Nanobody substitutions against a Deinococcus DUF3471 domain-containing protein

Target sequence: MSTLRLFRTALLSALCAGSALALTPSLTVQQVAQAAQEGDAMFHKNGAYVWGSYLLKTYTEDIRLRVDSPEVDGIALGTPYERLRYASFLASFQDMALTPAQSVQLAGTLKNKLTFLVYTHSPRGVGEEEEQWQQAYHSGDVKPSANREHSYLDAYKAATLTVGGRTLQAQPQIDGPYRDQFTLPTGGADFRFLGVVQYTFDLTGLPAKGTATLRFSDSEGNRFSQTARLDQLK

Starting nanobody (VHH) sequence: QVQLVESGGGLVQAGGSLRLSCAASGFILGGAIMAWFRRAPGKEREFVAAITGNGRNTFYTDSVKGRFTISRDHAKNTVSLQMNSLRPEDTAVYYCATLGALTGAIYWGQGTRVTVSA

Backbone model:
């Protein structure tokens, strides 16, 4: 039984107990405190960050990286509440639990922002990607970057969000590339690049309710469409 | 599966140095934060140092600031802890830990013993 399945069951029970859920673009002081407390508790009591309903889609039953799976492994939603809860969890992991003042300050930076986190792995092995980039550098098509290693993540382009009859655009924010060992379908192992592509949208002046639809393409041009029910999430 | 293997522990005299290494492999999505924790005899496990997946941010508990340095080798998916000016109070089992970004799980190594003699 995965942690994700157990958490989803518990969340459904809590929803039946009657707390109202809705996206809150600007958190109240009470909501800030609640998010921070939940994140700290996930570290101290669960030993894991539990996504719950903020994990919108996964492309494997047991949420493992698989070389033979689609490039996109999963899509998560970062509301101001969820991003503060995650920041609190991470701070507790680093033995730097957020103070109430730090939590309020962070909540201010998250105001009106909706972030989609797209978890990906490369369709190619590290060696193949490195060879392709070295050939591009040698030919003069691309210059090496001192700040971030080039990878399949560089092919990610702007995404759109449709909400309340309006369409917004965001450029990708890349976290990666990272290297990790993957199990091949044959049972052997390989190293692949992986990373997180973040799309952040500013909802200022827009309804924070109804359905929001993210559209983006992976590094190979495959199109994705992912909905989020804003009236069913904090 | 996810494996974290620590190495580099041992016996050292006060004022000496050690370098710990942690090799990570398996299902570690998104270059999760990597950290060192330690457990001294009779005490609870405590945070020592962490480094973000992109390597840009480091964090240290106060008692080790200026003496310990965490670093990451992205090519080998390893994290190291350089421990200088060691004191008897640094005696502990040191654990490598990492956060799986998509899974949300914290993964722990088996630990490596560091003993600092007076």
């Amino acid at each position: 039984m995965s942690t994700l399945r157990l958490f989803r069951t518990a969340l459904l029970s809590a929803l039946c107990a009657g707390s109202a859920l809705a996206l809150t673009p600007s958190l109240t002081v009470q909501q800030v405190a609640q998010a921070a407390q939940e994140g700290d508790a996930m570290f101290h009591k669960n030993g894991a960050y539990v996504w719950g309903s903020y994990l919108l889609k996964t492309y494997t039953e047991d949420i493992r990286l698989r070389v033979d799976s689609p490039e996109v492994d999963g899509i998560a939603l970062g509301t101001p509440y969820e991003r503060l809860r995650y920041a609190s969890f991470l701070a507790s992991f680093q033995d730097m639990a957020l103070t109430p003042a730090q939590s309020v300050q962070l909540a201010g930076t998250l105001k009106n922002k909706l972030t989609f986190l797209v978890y990906t792995h490369s369709p190619r092995g590290v060696g193949e990607e490195e060879e392709q980039w070295q050939q591009a550098y040698h030919s003069g098509d691309v210059k090496p970057s001192a700040n971030r290693e080039h990878s399949y993540l560089d092919a990610y382009k702007a995404a759109t969000l449709t909400v309340g009859g309006r369409t917004l655009q965001a450029q990708p924010q890349i976290d990666g590339p990272y290297r990790d060992q993957f199990t091949l379908p044959t049972g052997g192992a390989d190293f692949r690049f992986l990373g997180v592509v973040q799309y952040t949208f500013d909802l200022t002046g827009l309804p924070a309710k109804g359905t929001a639809t993210l559209r983006f393409s992976d590094s190979e041009g495959n199109r994705f469409s992912q909905t989020a029910r804003l009236d069913q999430l904090k | 599966q996810v494996q974290l293997v620590e190495s580099g522990g041992g016996l050292v005299q006060a004022g000496g140095s050690l370098r710990l290494s942690c090799a990570a492999s398996g299902f570690i999505l998104g270059g999760a934060i990597m950290a060192w924790f330690r457990r001294a005899p009779g005490k609870e496990r405590e945070f020592v140092a962490a480094i973000t997946g992109n390597g840009r941010n480091t964090f240290y508990t106060d008692s080790v600031k200026g003496r310990f340095t965490i670093s990451r080798d992205h090519a080998k998916n390893t994290v190291s802890l350089q421990m200088n000016s060691l004191r008897p109070e640094d005696t502990a089992v040191y654990y490598c830990a990492t956060l799986g970004a998509l899974t949300g799980a914290i993964y722990w190594g088996q630990g490596t013993r560091v003993t600092v003699s007076a």

The site on this DUF3471 protein includes a helical face (Y86, F89, L90, F93), a loop (G47, Y49, W51) and strands bearing D73, Y119, Y178 and D180. The nanobody meets it with all three CDR loops and part of its framework. Numbering is sequential along each chain and follows no antibody scheme.

All structures and binding effects here come from computation, not measurement. Each candidate is built on, and compared with, the best design so far, called the parent.

1. F59K replaces a CDR2 ring lying against target Q94 and M96, and L99V shortens a CDR3 side chain touching target Y86 and F89. Introducing both raises predicted affinity, and this candidate becomes the parent. K59 keeps the M96 contact, V99 meets target F89 and F93, and binder I106 gains a backbone hydrogen bond to target G47. Valine may fit the aromatic face better, but neither substitution is tested alone.

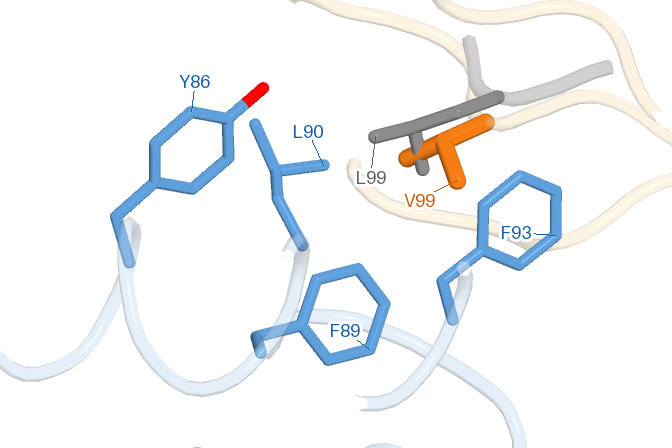
L99V beside target Y86, F89, L90 and F93, with the old side chain gray, the new one orange and target residues blue. Each close-up shows one of several predicted models, with close polar atoms joined by dashes; only those that persist from model to model count as bonds in the text.

2. G104R and I106L alter CDR3, where G104 pairs backbones with target Y49 and I106 contacts target F43, G47, F89 and F93. The variant's predicted engagement fades. The pose shifts, and R104 forms a salt bridge with target E82 but approaches the positive R83. L106 loses target F89 and the G47 hydrogen bond. Either substitution could be responsible.

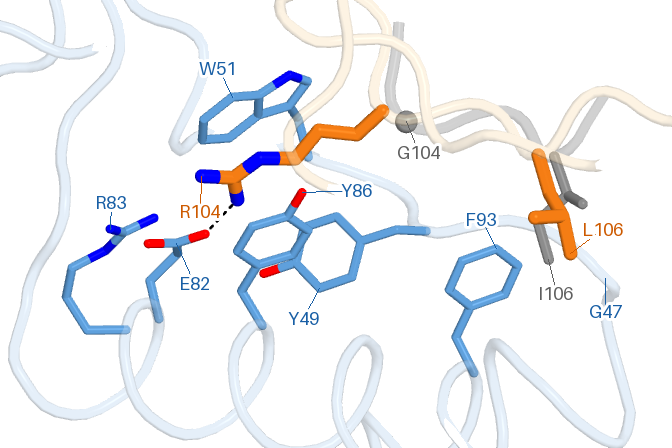
G104R and I106L with target G47, Y49, W51, E82, R83, Y86 and F93.

3. G104Y puts an aromatic ring on the residue that hydrogen-bonds to the target Y49 backbone. Against the parent, the computed outcome is strongly negative for binding. No reliable bound arrangement emerges, so there are no contacts to interpret. Glycine may allow a backbone shape or close approach that a side chain disturbs.

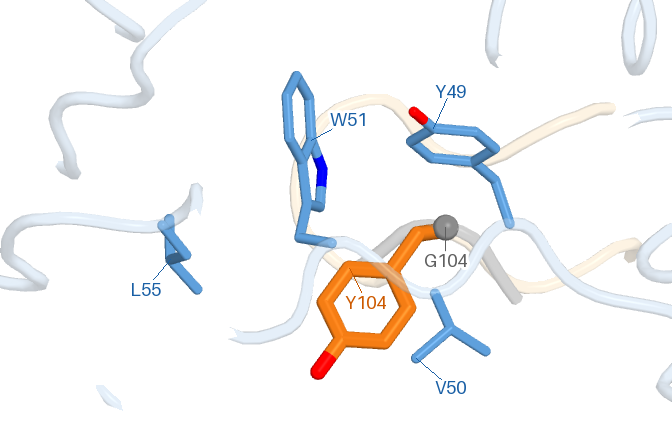
G104Y with target Y49, V50, W51 and L55.

4. A32G removes a CDR1 methyl group that has no consistent target contact. The prediction flags it as possibly neutral for affinity, and the parent stays. G32 also lacks a steady partner, which may explain the indifference, although binder L29 now rests against target L194.

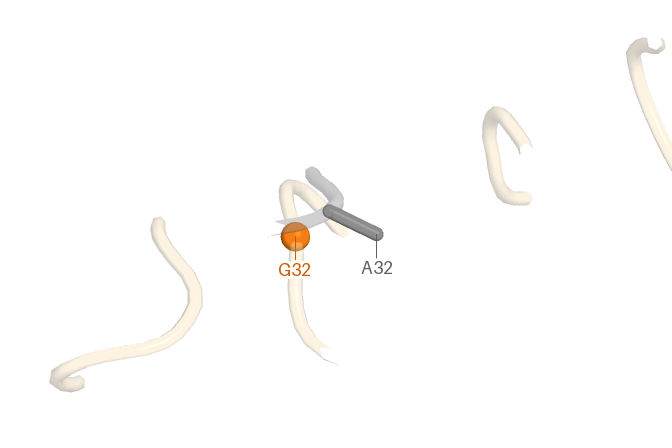
A32G, with no target residue near enough to draw.

5. L29G removes a CDR1 side chain that only grazes target D180 and L194. Introducing it raises predicted affinity, and it is carried forward. G29 makes only marginal contact with target Y178 and L194, so direct contacts do not explain the gain. Glycine may let the loop settle more comfortably.

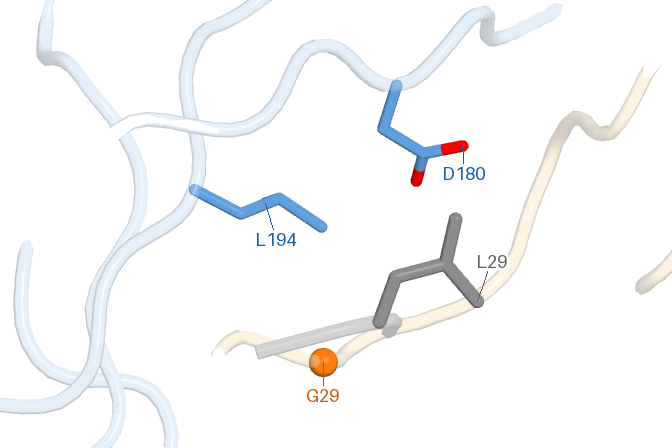
L29G near target D180 and L194.

6. T103I replaces a CDR3 residue brushing target Y49 and W51, while G104E replaces the backbone partner of Y49. The variant's modelled engagement fades sharply. I103 reaches target I63, and E104 keeps the backbone bond while lying against Y49 and W51. Losing glycine or partly burying a charge could outweigh the added contacts, though T103I may contribute.

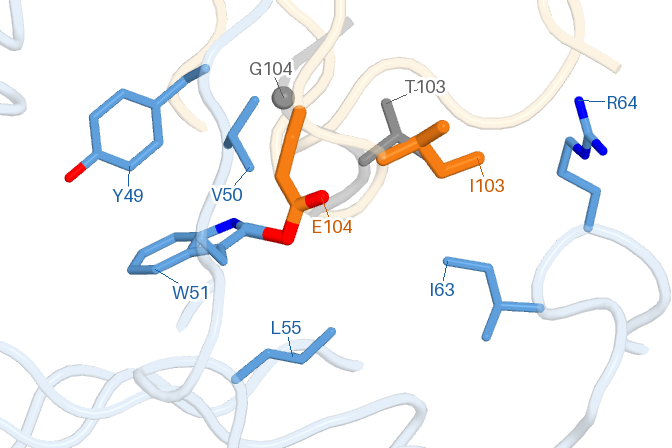
T103I and G104E with target Y49, V50, W51, L55, I63 and R64.

7. V99F enlarges the side chain nestled against target F89, L90 and F93. Relative to the parent, the computed outcome is negative for binding. F99 gains target Y49 and Y86 but leaves F93, suggesting that a compact side chain suits this spot better than one with longer reach.

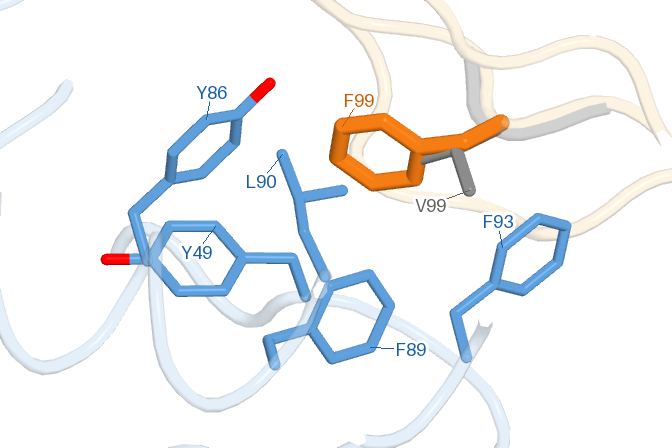
V99F among target Y49, Y86, F89, L90 and F93.

8. L102Q changes a CDR3 leucine that touches target D73 and Y119 and hydrogen-bonds through its backbone to target W51. The prediction flags a possible large affinity loss. Q102 retains only Y119, the pose moves, and binder S25 and G26 release target Q181 and D180 as other contacts form. The nonpolar leucine probably helps anchor the binder's orientation.

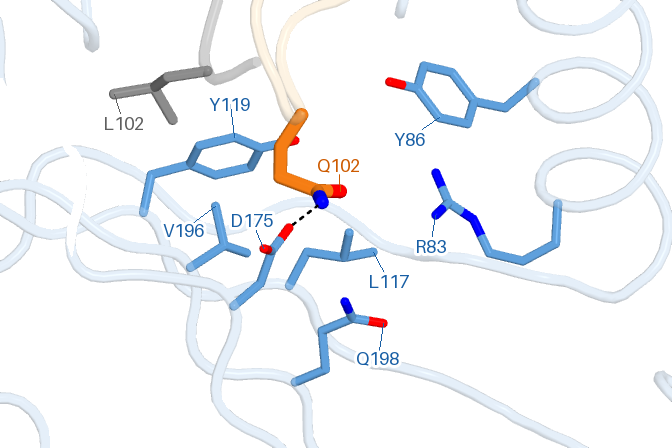
L102Q, with the old binder overlaid on the new pose, near target Y86, L117, Y119, D175 and V196.

9. I28L changes a CDR1 residue resting on target D73, and T103A trims one skimming target Y49 and W51. Introducing the pair greatly lowers predicted affinity. A103 still brushes Y49 and the L28 backbone bonds to target D180, but binder G26 loses its D180 bond and S25 leaves target Q181. That rearrangement may be costly, though the two substitutions cannot be separated.

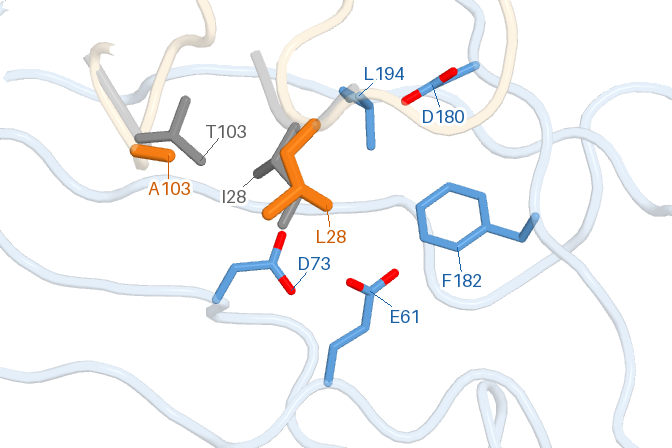
I28L and T103A with target E61, D73, D180, F182 and L194.

10. G31S in CDR1 and G53W in CDR2 replace glycines that lightly touch target Y178, with G31 also near target D175. The variant's predicted engagement intensifies, making it the new parent. W53 lies against Y178, S31 has no steady contact, and binder F27 gains contact with target D180. The aromatic pairing is a plausible cause, but no candidate isolates it.

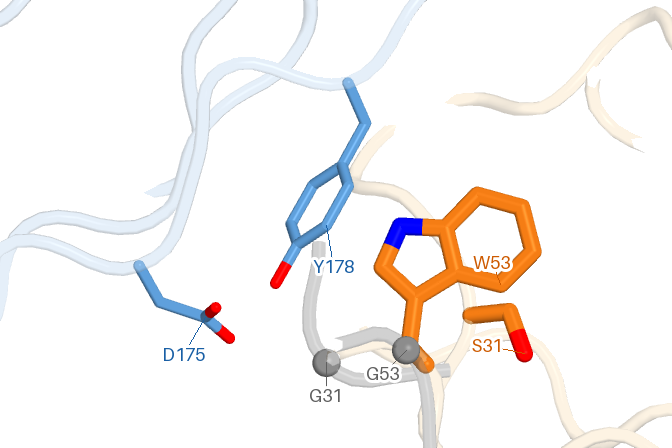
G31S and G53W with target D175 and Y178.

11. G104S adds a small polar side chain where the binder pairs backbones with target Y49. The computed outcome is strongly negative for binding. S104 keeps that bond and adds one to target W51, while binder F27 and I28 lose packing against target D180 and R66. Since even serine is costly, the position probably depends on glycine itself.

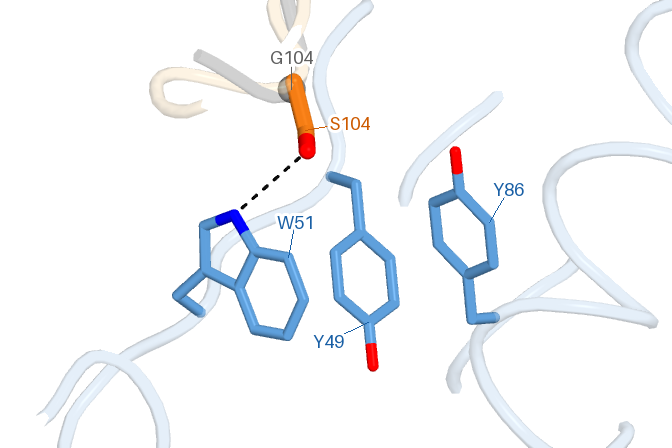
G104S beside target Y49, W51 and Y86.

12. G29S alters a residue grazing target D73, Y119 and V196, and T103V alters one grazing target Y49. The prediction flags a possible large drop in affinity. Both new side chains remain marginal contacts, while binder I28 loses target R66 and binder L102 loses target G74. Altered loop shape may be the cause, arising from either substitution.

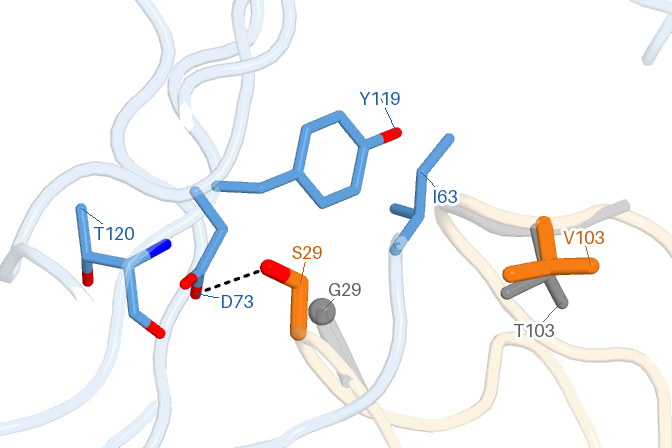
G29S and T103V with target I63, D73, Y119 and T120.

13. I106Q puts an amide where isoleucine meets target F43, G47, F89 and F93. Introducing it greatly lowers predicted affinity. Q106 hydrogen-bonds to the G47 backbone but loses F89. The bond probably cannot repay the cost of stripping water from a polar group among phenylalanines.

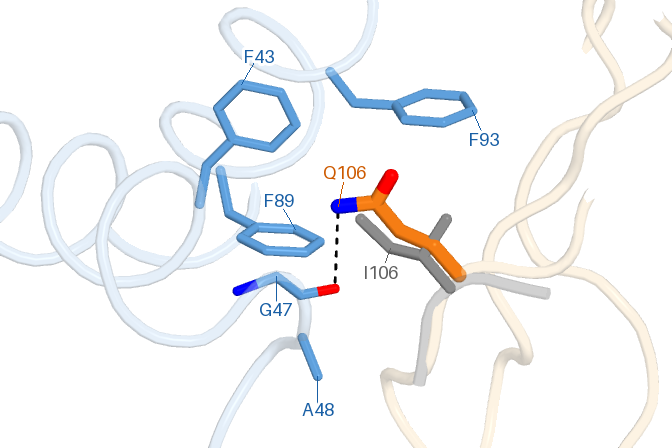
I106Q among target F43, G47, A48, F89 and F93.

14. A32M lengthens a side chain that, in this parent, just reaches target Y86 and L90. The variant's predicted engagement remains steady, and the parent is kept. M32 contacts target Y49, Y86 and L90, but binder A97 and V99 lose target F93 and L90, respectively. Gains and losses may cancel.

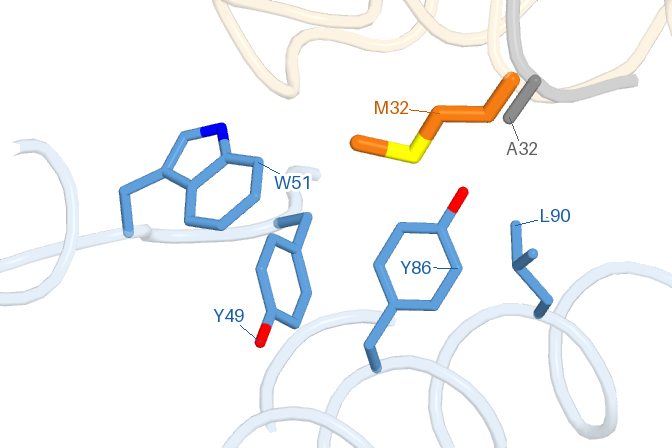
A32M with target Y49, W51, Y86 and L90.

15. G29E places an acid where glycine skims target D73, Y119 and V196. Compared with the parent, the computed outcome is negative for binding. E29 touches target I63, and the backbone bonds from binder G26 and F27 to target D180 give way to one from I28. A side chain here may distort CDR1, and nearby target acids may repel this one.

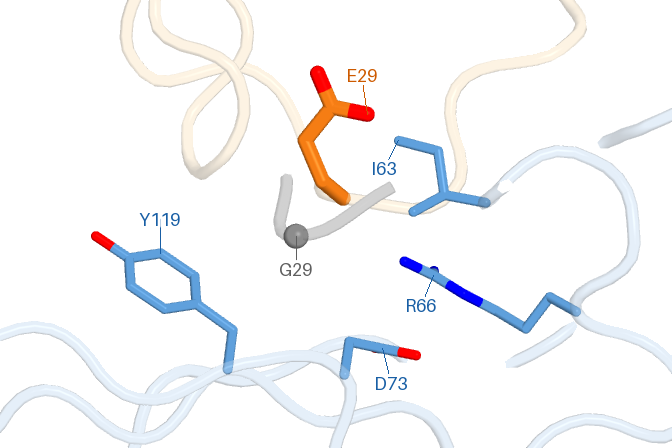
G29E near target I63, R66, D73 and Y119.

16. I28V shortens a side chain now lying against target I63 and R66. The prediction flags little or no affinity change, so the parent stays. V28 keeps I63 and gives up R66, suggesting that the latter contact contributes little.

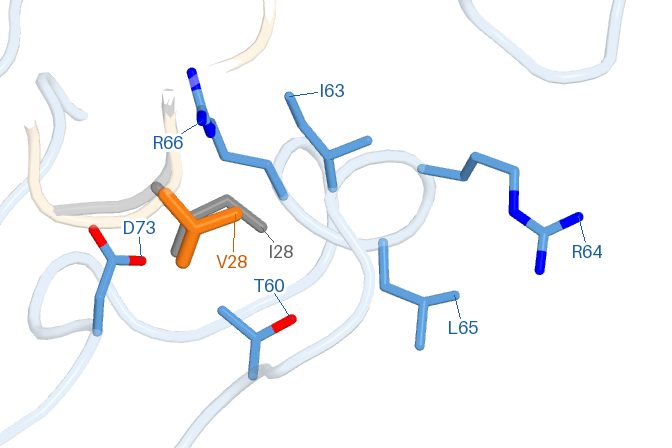
I28V with target T60, I63, R64, L65, R66 and D73.

17. N54V replaces a CDR2 residue at the edge of target D175 and Y178, and A101V enlarges a CDR3 residue touching target Y119. Introducing both lowers predicted affinity. V54 stays peripheral, V101 trades Y119 for Y178, and binder G26 loses its backbone bond to target Q181. Extra bulk at 101 may displace the loop, although N54V could also matter.

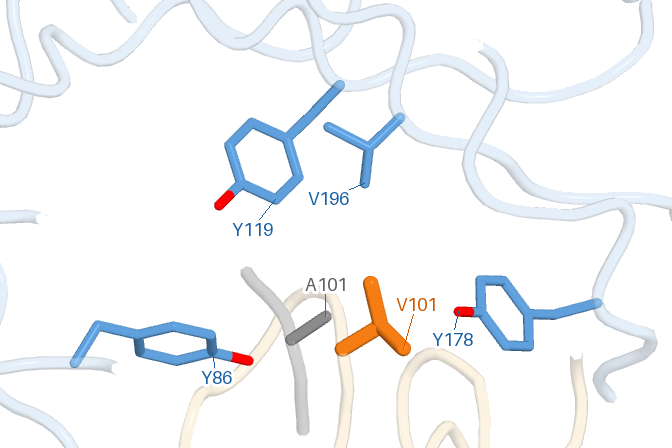
A101V with target Y86, Y119, Y178 and V196.

The best design is candidate 10, which carries L29G, G31S, G53W, F59K and L99V. It is predicted to bind far better than the starting nanobody, and its interface is modelled with confidence.

Final sequence: QVQLVESGGGLVQAGGSLRLSCAASGFIGGSAIMAWFRRAPGKEREFVAAITWNGRNTKYTDSVKGRFTISRDHAKNTVSLQMNSLRPEDTAVYYCATVGALTGAIYWGQGTRVTVSA

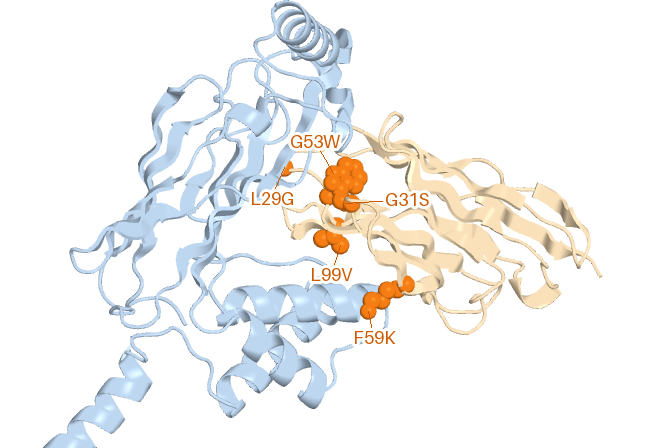
The final complex, with the target pale blue, the binder pale orange and side chains that differ from the start as orange spheres.

The predictions favor an interface built around CDR3. Compact, nonpolar V99 suits target F89, L90 and F93, L102 holds the region around target W51 and Y119, and I106 fits among target F43, F89 and F93. Binder position 104 favors glycine against the target Y49 backbone, as every candidate replacing it fares worse.

Outside CDR3, they favor glycine at binder position 29 and preserved CDR1 backbone bonds to target D180 and Q181. Binder W53 against target Y178 and K59 against target M96 belong to favorable pairs, without individual proof. Glycine or methionine at binder position 32, and valine at 28, make little difference.

The predictions argue against glutamine at binder positions 102 and 106 and a large ring at 99. They also suggest keeping binder T103 and A101, though these change only alongside other residues. On this target, an added hydrogen bond or salt bridge does not by itself improve predicted binding when it costs a loop glycine or a well-fitted nonpolar side chain.